Mutating an antibody Fv against a YlbE-like protein

The target was a YlbE-like protein from the Terrabacteria group.

Target sequence: MIMTIKMLMKDLYRQPEILFYLRTHPEWYKVLNRHPDLYRNFVKLAKEELKLTFSHKLDRFKNQVQLLSLIAEYMKR

Starting Fv, numbered sequentially along each chain: VH: EVQLVQSGAEVKKPGASVKVSCKASGYTFTSYYMHWVRQAPGQGLEWMGRIYPNNGITNYAQKFQGRVTMTRDTSISTAYMELSRLRSDDTAVYYCARLDDGYWGQGTLVTVSS VL: QSVLTQPPSVSEAPRQRVTISCSGSSSNIRYNIVHWYQQLPGKAPKLLIYYNDERPAGVSDRFSGSKSGTSASLAISGLQSEDEADYYCAAFDLSIEEPVFGGGTKLTVL

In silico complex, binder last:
């Protein structure tokens, strides 16, 4: 089912993380205005990208904790 | 059950036009894009364009701009694709489809020969 | 020339696993959704995978999709003779604003 622009904007305001992704990727304003049927595509993309960013930050945190643990063990000697 | 039933095979001469019909049933015809995709013998799929039956607005592939016309009659839930100035390389099976939802017509063979 | 590039053919023995690749660009696969269609000989295409990795109702869990960067992949496990078909990837291309298809891959089950 094809969403109208009004329905699309109402749905976006209920999903602040997706709205933030749109604001930081402004090329999608034009795409969604011309092709509102791509809204589901955009939401899927945004969720995938947000998960990747969170996962990357988590990996960096785990690496920092592991390094600090190794340093602490060395200093106890 | 969603069904897309297309008109029968056609044989045309170069320079003629062909108009293929696609009758939809089992869903609200005006709520979904209808796409047209063709496939030349032994070749891959080629997108031709789409129409939104609610308002009749179309988007055509650049390759077919100026030769293709897509229309609909909402009173009989039927979409149409007309291709003009036919050439031999327009010989193909033409499909109507709700592309992103996976509903395809059975295909219409259009043969263009002199 | 297809906008999306697929190998022309792949083959594998029954019960094995095969992958079919689809190479695109930033204007399609990287920043948009990939669908996969199966076309049995003489039949209309059938939607096999949509929204990158989701299966429509009635599609076996032997079929799976994924993408990474500008490439997408269709995997078929437990190969059966009934899987012999042509397989097409598709995506919306943001630069030309049209759906685009791969050239298709013929799968042969040995």
């Amino acid at each position: 089912m094809i969403m109208t622009i009004k329905m699309l904007m109402k749905d976006l305001y209920r999903q602040p993380e997706i709205l933030f992704y749109l604001r930081t990727h402004p090329e999608w304003y034009k795409v969604l205005n011309r092709h509102p049927d791509l809204y589901r595509n955009f939401v899927k993309l945004a969720k995938e990208e947000l998960k990747l960013t969170f996962s990357h930050k988590l990996d960096r945190f785990k690496n920092q904790v592991q390094l600090l643990s190794l340093i602490a063990e060395y200093m106890k000697r | 059950e969603v069904q897309l039933v297309q008109s029968g095979a056609e044989v045309k001469k170069p320079g003629a036009s062909v108009k293929v019909s696609c009758k939809a049933s089992g869903y609200t015809f005006t709520s979904y894009y209808m796409h047209w995709v063709r496939q030349a013998p032994g070749q891959g799929l080629e997108w031709m364009g789409r129409i939104y039956p609610n308002n009749g607005i179309t988007n055509y592939a650049q390759k077919f701009q100026g030769r293709v016309t897509m229309t609909r009659d909402t009173s009989i839930s039927t979409a149409y694709m007309e291709l003009s100035r036919l050439r031999s390389d327009d010989t193909a099976v033409y499909y109507c489809a709700r592309l992103d939802d996976g509903y395809w017509g059975q295909g219409t063979l259009v043969t263009v020969s002199s | 020339q297809s906008v999306l590039t697929q190998p022309p053919s792949v083959s594998e023995a029954p019960r094995q696993r095969v992958t079919i690749s689809c190479s695109g660009s930033s204007s399609n696969i990287r920043y948009n959704i990939v669908h996969w269609y199966q076309q049995l000989p003489g039949k209309a295409p059938k939607l096999l995978i949509y929204y990158n990795d989701e299966r429509p109702a009635g599609v076996s869990d032997r079929f799976s999709g994924s993408k990474s960067g500008t490439s997408a992949s269709l995997a078929i496990s437990g190969l059966q003779s009934e899987d012999e078909a042509d397989y097409y990837c598709a995506a919306f291309d943001l630069s030309i604003e049209e759906p685009v298809f791969g050239g298709g891959t013929k799968l042969t089950v040995l």

All structures and binding outcomes here were computed predictions, not measurements.

Candidate 1 changed light N to L at position 32 and light F to L at position 92. Applied to the starting design, the pair was predicted to strongly disfavor binding. Light N32 had hydrogen-bonded to target N41, and light F92 had rested against target H35 and L38. The mutant could not be placed reliably, so its contacts were unknown, and the starting design remained the incumbent.

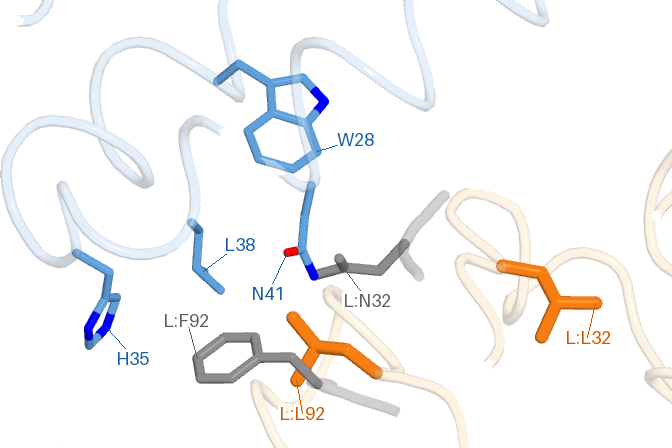
Light N to L at position 32 and F to L at position 92, old side chains gray and new ones orange, with target W28, H35, L38 and N41 in blue. In every panel, a dashed line is a polar contact in that particular model; a bond that most other predictions lack is treated as absent in the text.

Candidate 2 changed heavy S to D at position 31 and light I to A at position 33. In a word, the prediction was better. Heavy S31 had only grazed the target's N-terminus, whereas D31 lay against target M1 and made a backbone-to-backbone hydrogen bond with target I2. Light A33 gave up isoleucine's contact with target K44 but stayed against target N41 and added a backbone hydrogen bond to it. A smaller side chain may have let the loop sit closer, though neither mutation was tested alone. This became the incumbent.

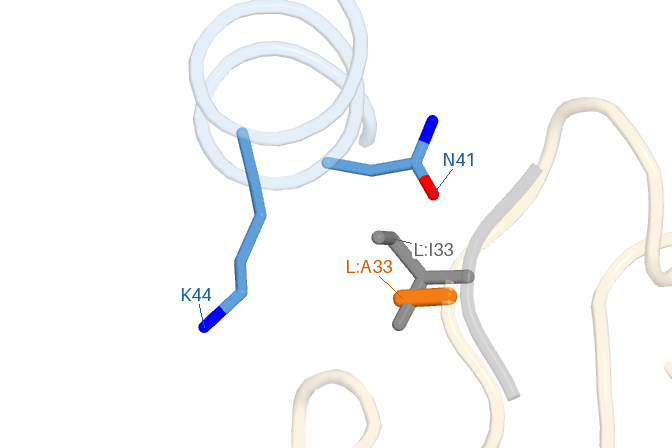
Light I to A at position 33, with target N41 and K44.

Candidate 3 changed light N to A at position 32 and light E to F at position 97. My read of the prediction was a probable large loss in affinity. Light N32 had hydrogen-bonded to target N41, while light E97 had formed a salt bridge with target R34 and a hydrogen bond with target H35. Neither new side chain could supply those bonds, and no dependable pose emerged.

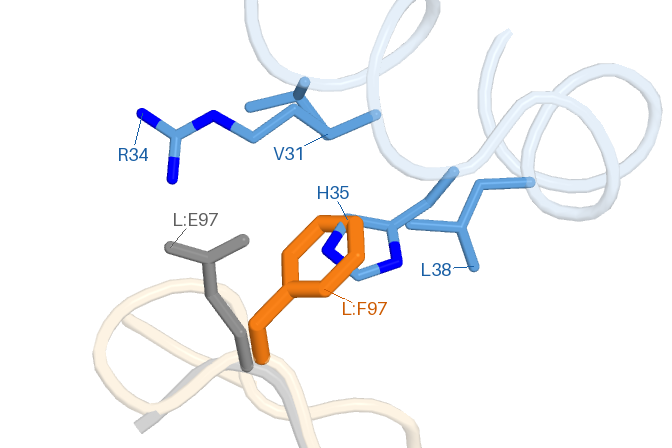
Light E to F at position 97, laid onto the earlier design's pose, with target V31, R34, H35 and L38.

Candidate 4 changed heavy Y to E at position 32 and light Y to F at position 51. Basically, the pair pushed predicted binding downward. Heavy E32 gained a hydrogen bond to the backbone of target M1, and light F51 kept the tyrosine's contacts with target R40, N41 and K44. Light D53 came near target E48, a possible repulsion, but otherwise the contacts did not explain the loss.

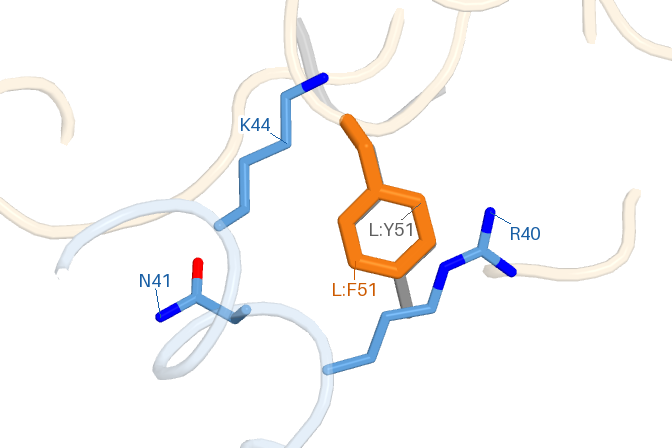
Light Y to F at position 51, with target R40, N41 and K44.

Candidate 5 made three light mutations: Y to I at position 31, Y to E at position 51 and D to W at position 53. Applied to the incumbent, they heavily disfavored modelled binding. Light Y31 had leaned on target L45, light Y51 had covered target R40, N41 and K44, and light D53 had paired with that lysine. Two rings and a salt bridge partner went at once, and no reliable pose showed which mattered.

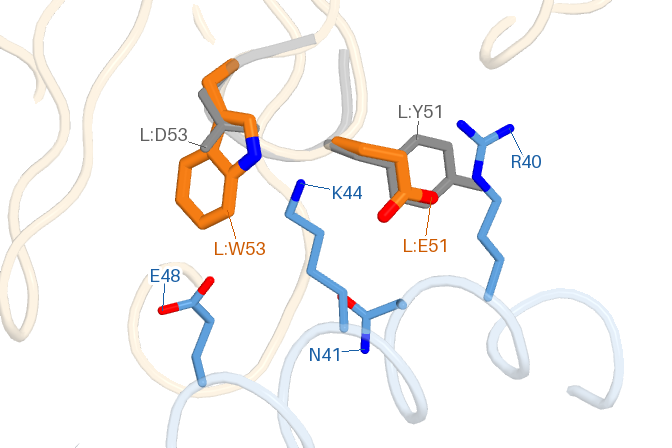
Light Y to E at position 51 and D to W at position 53, laid onto the earlier design's pose, with target R40, N41, K44 and E48.

Candidate 6 changed heavy D back to S at position 31, heavy Y to N at position 52 and light N to L at position 32. If I had to sum up the prediction in a word, it was better. Heavy S31 kept the backbone bond with target I2, which therefore did not require aspartate, and heavy N52 touched I2 as the tyrosine had. Light L32 traded the hydrogen bond to target N41 for contact with target W28, plausibly a good exchange because leucine suits a nonpolar indole face. Elsewhere, heavy D100 no longer sat near target D37, perhaps easing repulsion, while heavy R50 lost its hydrogen bond to target H35. The credit could not be divided, and all three mutations went forward in the new incumbent.

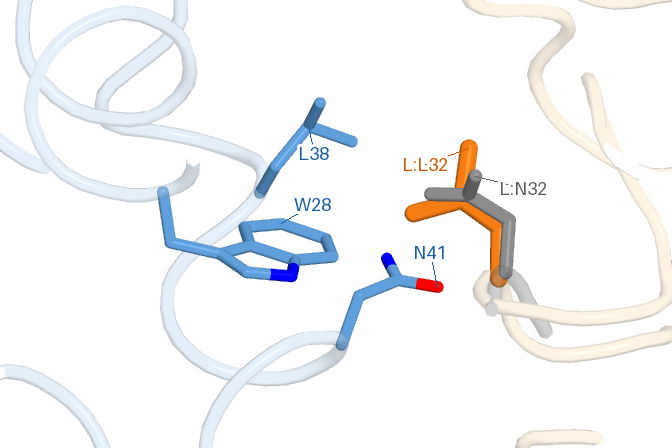
Light N to L at position 32, with target W28, L38 and N41.

Candidate 7 made three light mutations: Y to I at position 31, Y to T at position 51 and F to T at position 92. I read the computed result as a probable steep drop in affinity. The three rings had together covered target H35, L38, R40, N41, K44 and L45. Short branched side chains presumably could not fill that space, but the pose was too uncertain to confirm it.

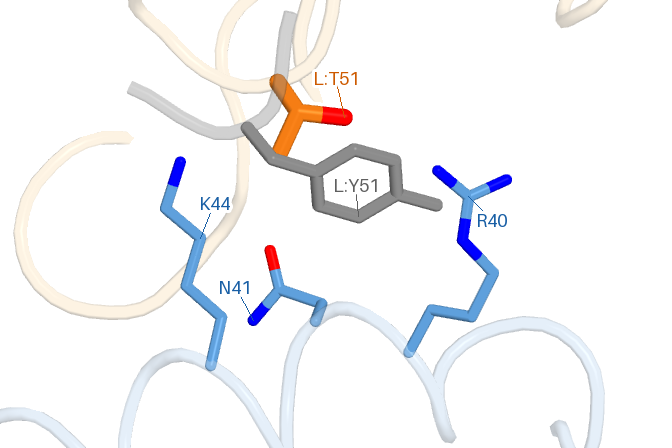
Light Y to T at position 51, with target R40, N41 and K44.

Candidate 8 changed heavy Y to H at position 32, heavy Y to F at position 33 and light Y to P at position 51. Essentially, these drove predicted binding far down. Both heavy positions kept their contacts, and heavy H32 added a hydrogen bond to the backbone of target M1. Light P51 reached only target K44, leaving target R40 and N41 to light Y50. The proline seemed the likeliest cause, since it removes the aromatic surface and constrains the backbone.

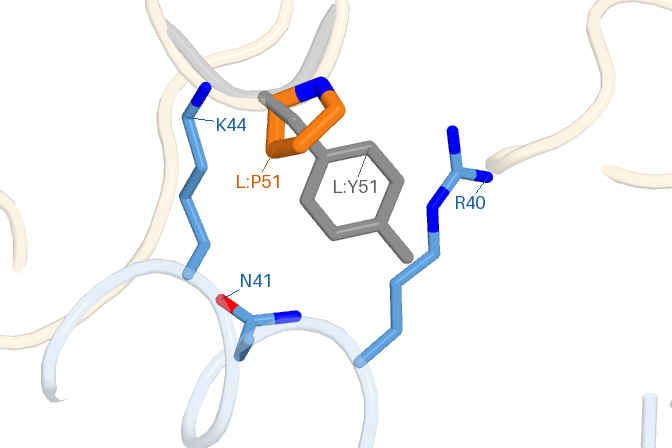
Light Y to P at position 51, with target R40, N41 and K44.

Candidate 9 changed light R to N at position 30 and light E to G at position 54. Applied to the incumbent, the pair was predicted to disfavor binding. Light R30 had formed a salt bridge with target E49, and light E54 with target R40 and K44. Neither neutral replacement held a lasting contact, suggesting that at least some of this charge pairing was useful.

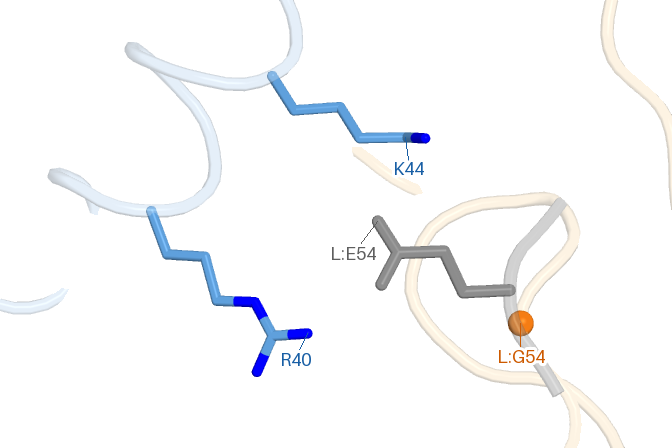
Light E to G at position 54, with target R40 and K44.

Candidate 10 made three light mutations: L to F at position 32, Y to R at position 51 and D to T at position 53. Summed up briefly, the prediction was much worse. The mutations enlarged the residue facing target W28, put a positive charge where tyrosine had met target R40 and K44, and removed an acidic partner of K44. Crowding and repulsion were both plausible, but there was no trustworthy pose to check.

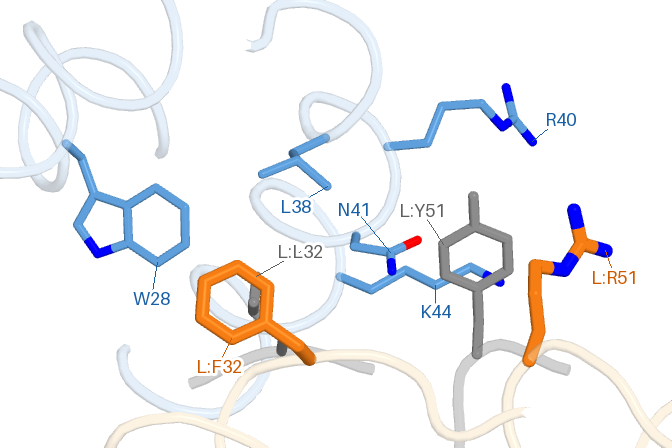
Light Y to R at position 51 and L to F at position 32, with target W28, L38, R40, N41 and K44.

Candidate 11 changed light Y to R at framework position 50 and light E to Y at position 54. My read was a probable loss in predicted affinity. Light Y50 had only brushed target R40, whereas R50 placed a like charge beside it. Light Y54 lost the salt bridges to target R40 and K44. Both mutations made the binder more positive opposite a basic patch, which likely explained the result.

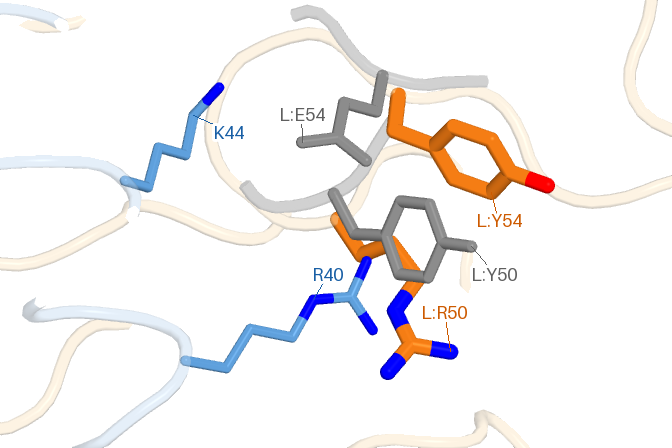
Light E to Y at position 54 and Y to R at position 50, with target R40 and K44.

Candidate 12 changed heavy Y to L at position 32, heavy P to I at position 53 and light D to F at position 53. Basically, they pushed modelled binding sharply downward. Heavy L32 still touched target M1, but heavy I53 lost proline's faint contact with target I2. Light F53 shed both the salt bridge to target K44 and the unfavorable approach to target E48. The missing bridge may have contributed, as may a heavy loop loosened without its proline.

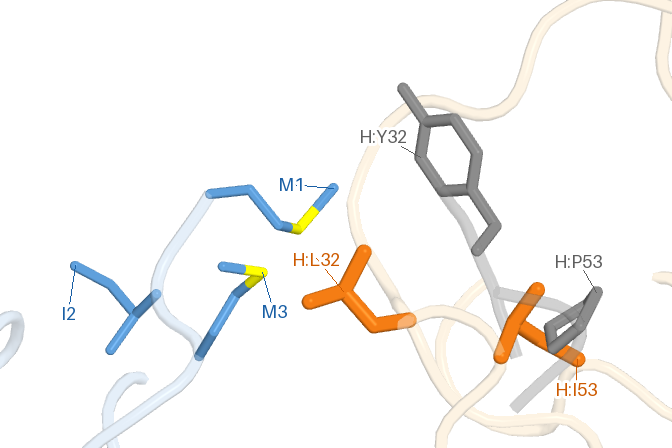
Heavy Y to L at position 32 and P to I at position 53, with target M1, I2 and M3.

Candidate 13 changed heavy Y to V at position 33 and light L to R at position 94. On the incumbent, these disfavored computed binding. Heavy V33 kept target I2 but no longer reached target D37. Light L94 had sat against target V31, while arginine only skimmed target E27, W28 and V31. Poorer packing at either site could have been responsible.

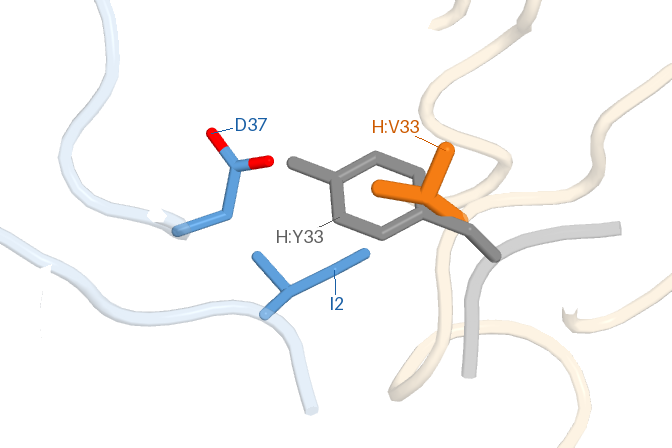
Heavy Y to V at position 33, with target I2 and D37.

Candidate 14 made three heavy mutations: S to D at position 31, Y to D at position 32 and L to R at position 99. My one word for the prediction was worse. Heavy D31 preserved the backbone bond with target I2, heavy D32 swapped packing against target M1 for a hydrogen bond to its backbone, and heavy R99 scarcely reached M1. Heavy D31 had appeared in an earlier incumbent, so I suspected the other two mutations.

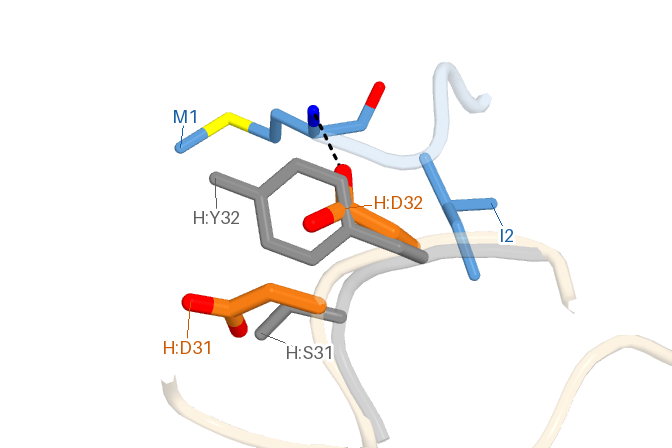
Heavy S to D at position 31 and Y to D at position 32, with target M1 and I2.

Candidate 15 changed heavy S to T at position 31 and light Y to A at position 50. My read was probably no real difference in predicted affinity. Heavy T31 retained the bond with target I2, as expected of a backbone interaction, and light A50 lost only a marginal contact with target R40. The incumbent stayed.

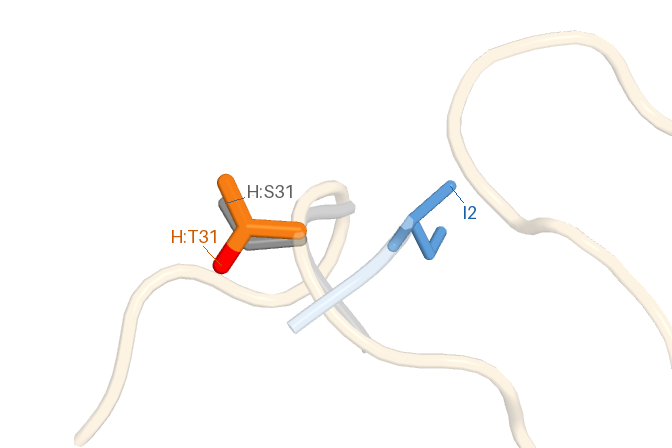
Heavy S to T at position 31, with target I2.

Candidate 16 changed heavy Y to P at position 33 and light Y to W at position 51. In short, the pair sent predicted binding a long way down. Heavy P33 kept target I2 but lost target D37. Light W51 covered the same residues as tyrosine, yet light D53 lost its bridge to target K44, and light L94 replaced light L32 against target W28. The bigger ring may have shifted the interface, though the proline could also have done so.

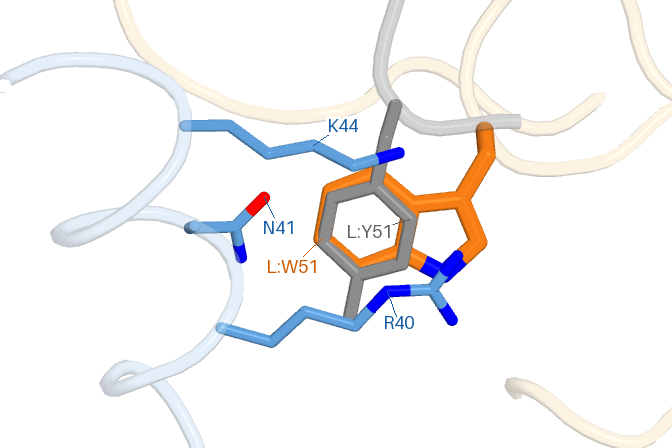
Light Y to W at position 51, with target R40, N41 and K44.

Candidate 17 changed light Y to I at position 51 and light F to V at position 92. Applied to the incumbent, they were predicted to disfavor binding severely. Light I51 kept only target K44, light V92 kept target L38 but lost H35, and light E54 no longer bridged to target R40. The smaller side chains apparently lacked the reach of the rings.

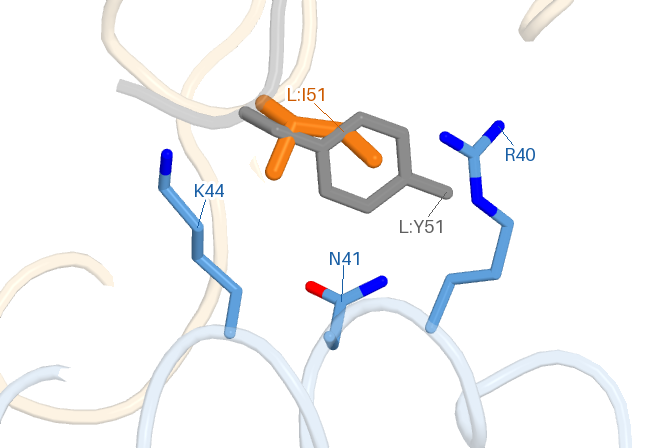
Light Y to I at position 51, with target R40, N41 and K44.

Candidate 18 changed heavy Y to H at position 32, light R to V at position 30 and light A to L at position 33. Put briefly, the prediction was far worse. Heavy H32 again added a bond to the backbone of target M1, while light V30 lost the salt bridge to target E49. Light L33 gained packing against target N41 and K44, but light L32 left target W28 and light Y51 left target N41. The added bulk may have displaced its neighbors.

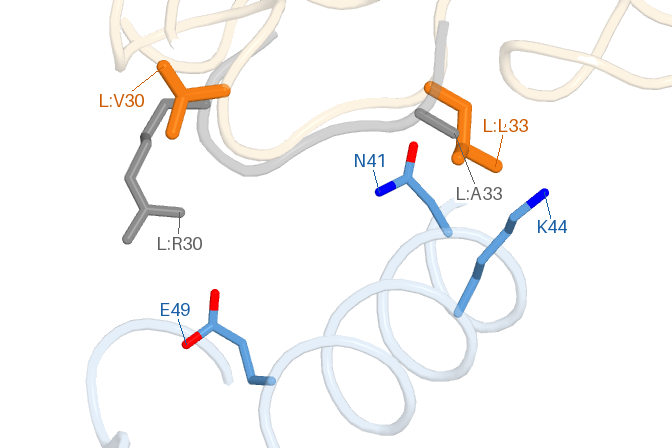
Light A to L at position 33 and R to V at position 30, with target N41, K44 and E49.

The best design overall was candidate 6, with a confidently modelled interface and far better predicted binding than the start. Its net mutations were heavy Y to N at position 52, light N to L at position 32 and light I to A at position 33.

Final Fv: VH: EVQLVQSGAEVKKPGASVKVSCKASGYTFTSYYMHWVRQAPGQGLEWMGRINPNNGITNYAQKFQGRVTMTRDTSISTAYMELSRLRSDDTAVYYCARLDDGYWGQGTLVTVSS VL: QSVLTQPPSVSEAPRQRVTISCSGSSSNIRYLAVHWYQQLPGKAPKLLIYYNDERPAGVSDRFSGSKSGTSASLAISGLQSEDEADYYCAAFDLSIEEPVFGGGTKLTVL

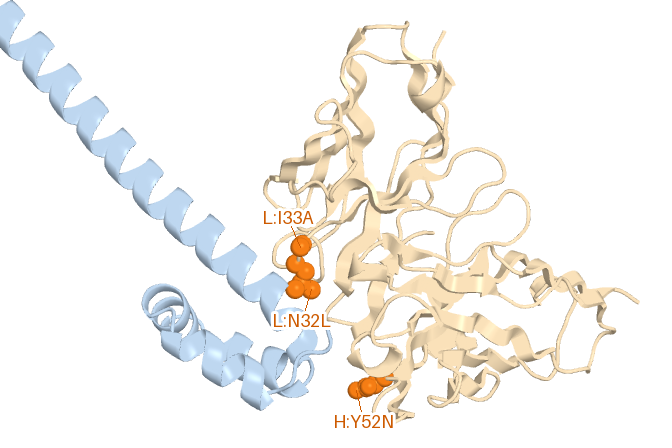
The whole final complex, target pale blue and binder pale orange, with side chains that differ from the start as orange spheres.

Every candidate combined mutations, so the preferences at single positions remained inferences. The predictions favored aromatic rings against the target's helical surface: light Y51 across target R40, N41 and K44, light F92 on target H35 and L38, light Y31 on target L45, and heavy Y33 on target D37 and I2. They favored leucines at light 32 and 94, against target W28 and V31, and a small alanine at light 33 beside target N41. At the target's N-terminus they favored heavy Y32 against M1 and accepted heavy N52 against I2, while heavy 31 made its backbone bond as S, D or T.

The favored design also matched charges, with light D53 and E54 at the basic patch of target R40 and K44, light E97 at target R34, light R30 at target E49, and the unvaried heavy R50 at target D37. The predictions argued against removing the light chain's salt bridges, adding positive charge near target R40, enlarging light 32 or 33, shrinking the interface rings, or replacing light Y51, even with another aromatic residue.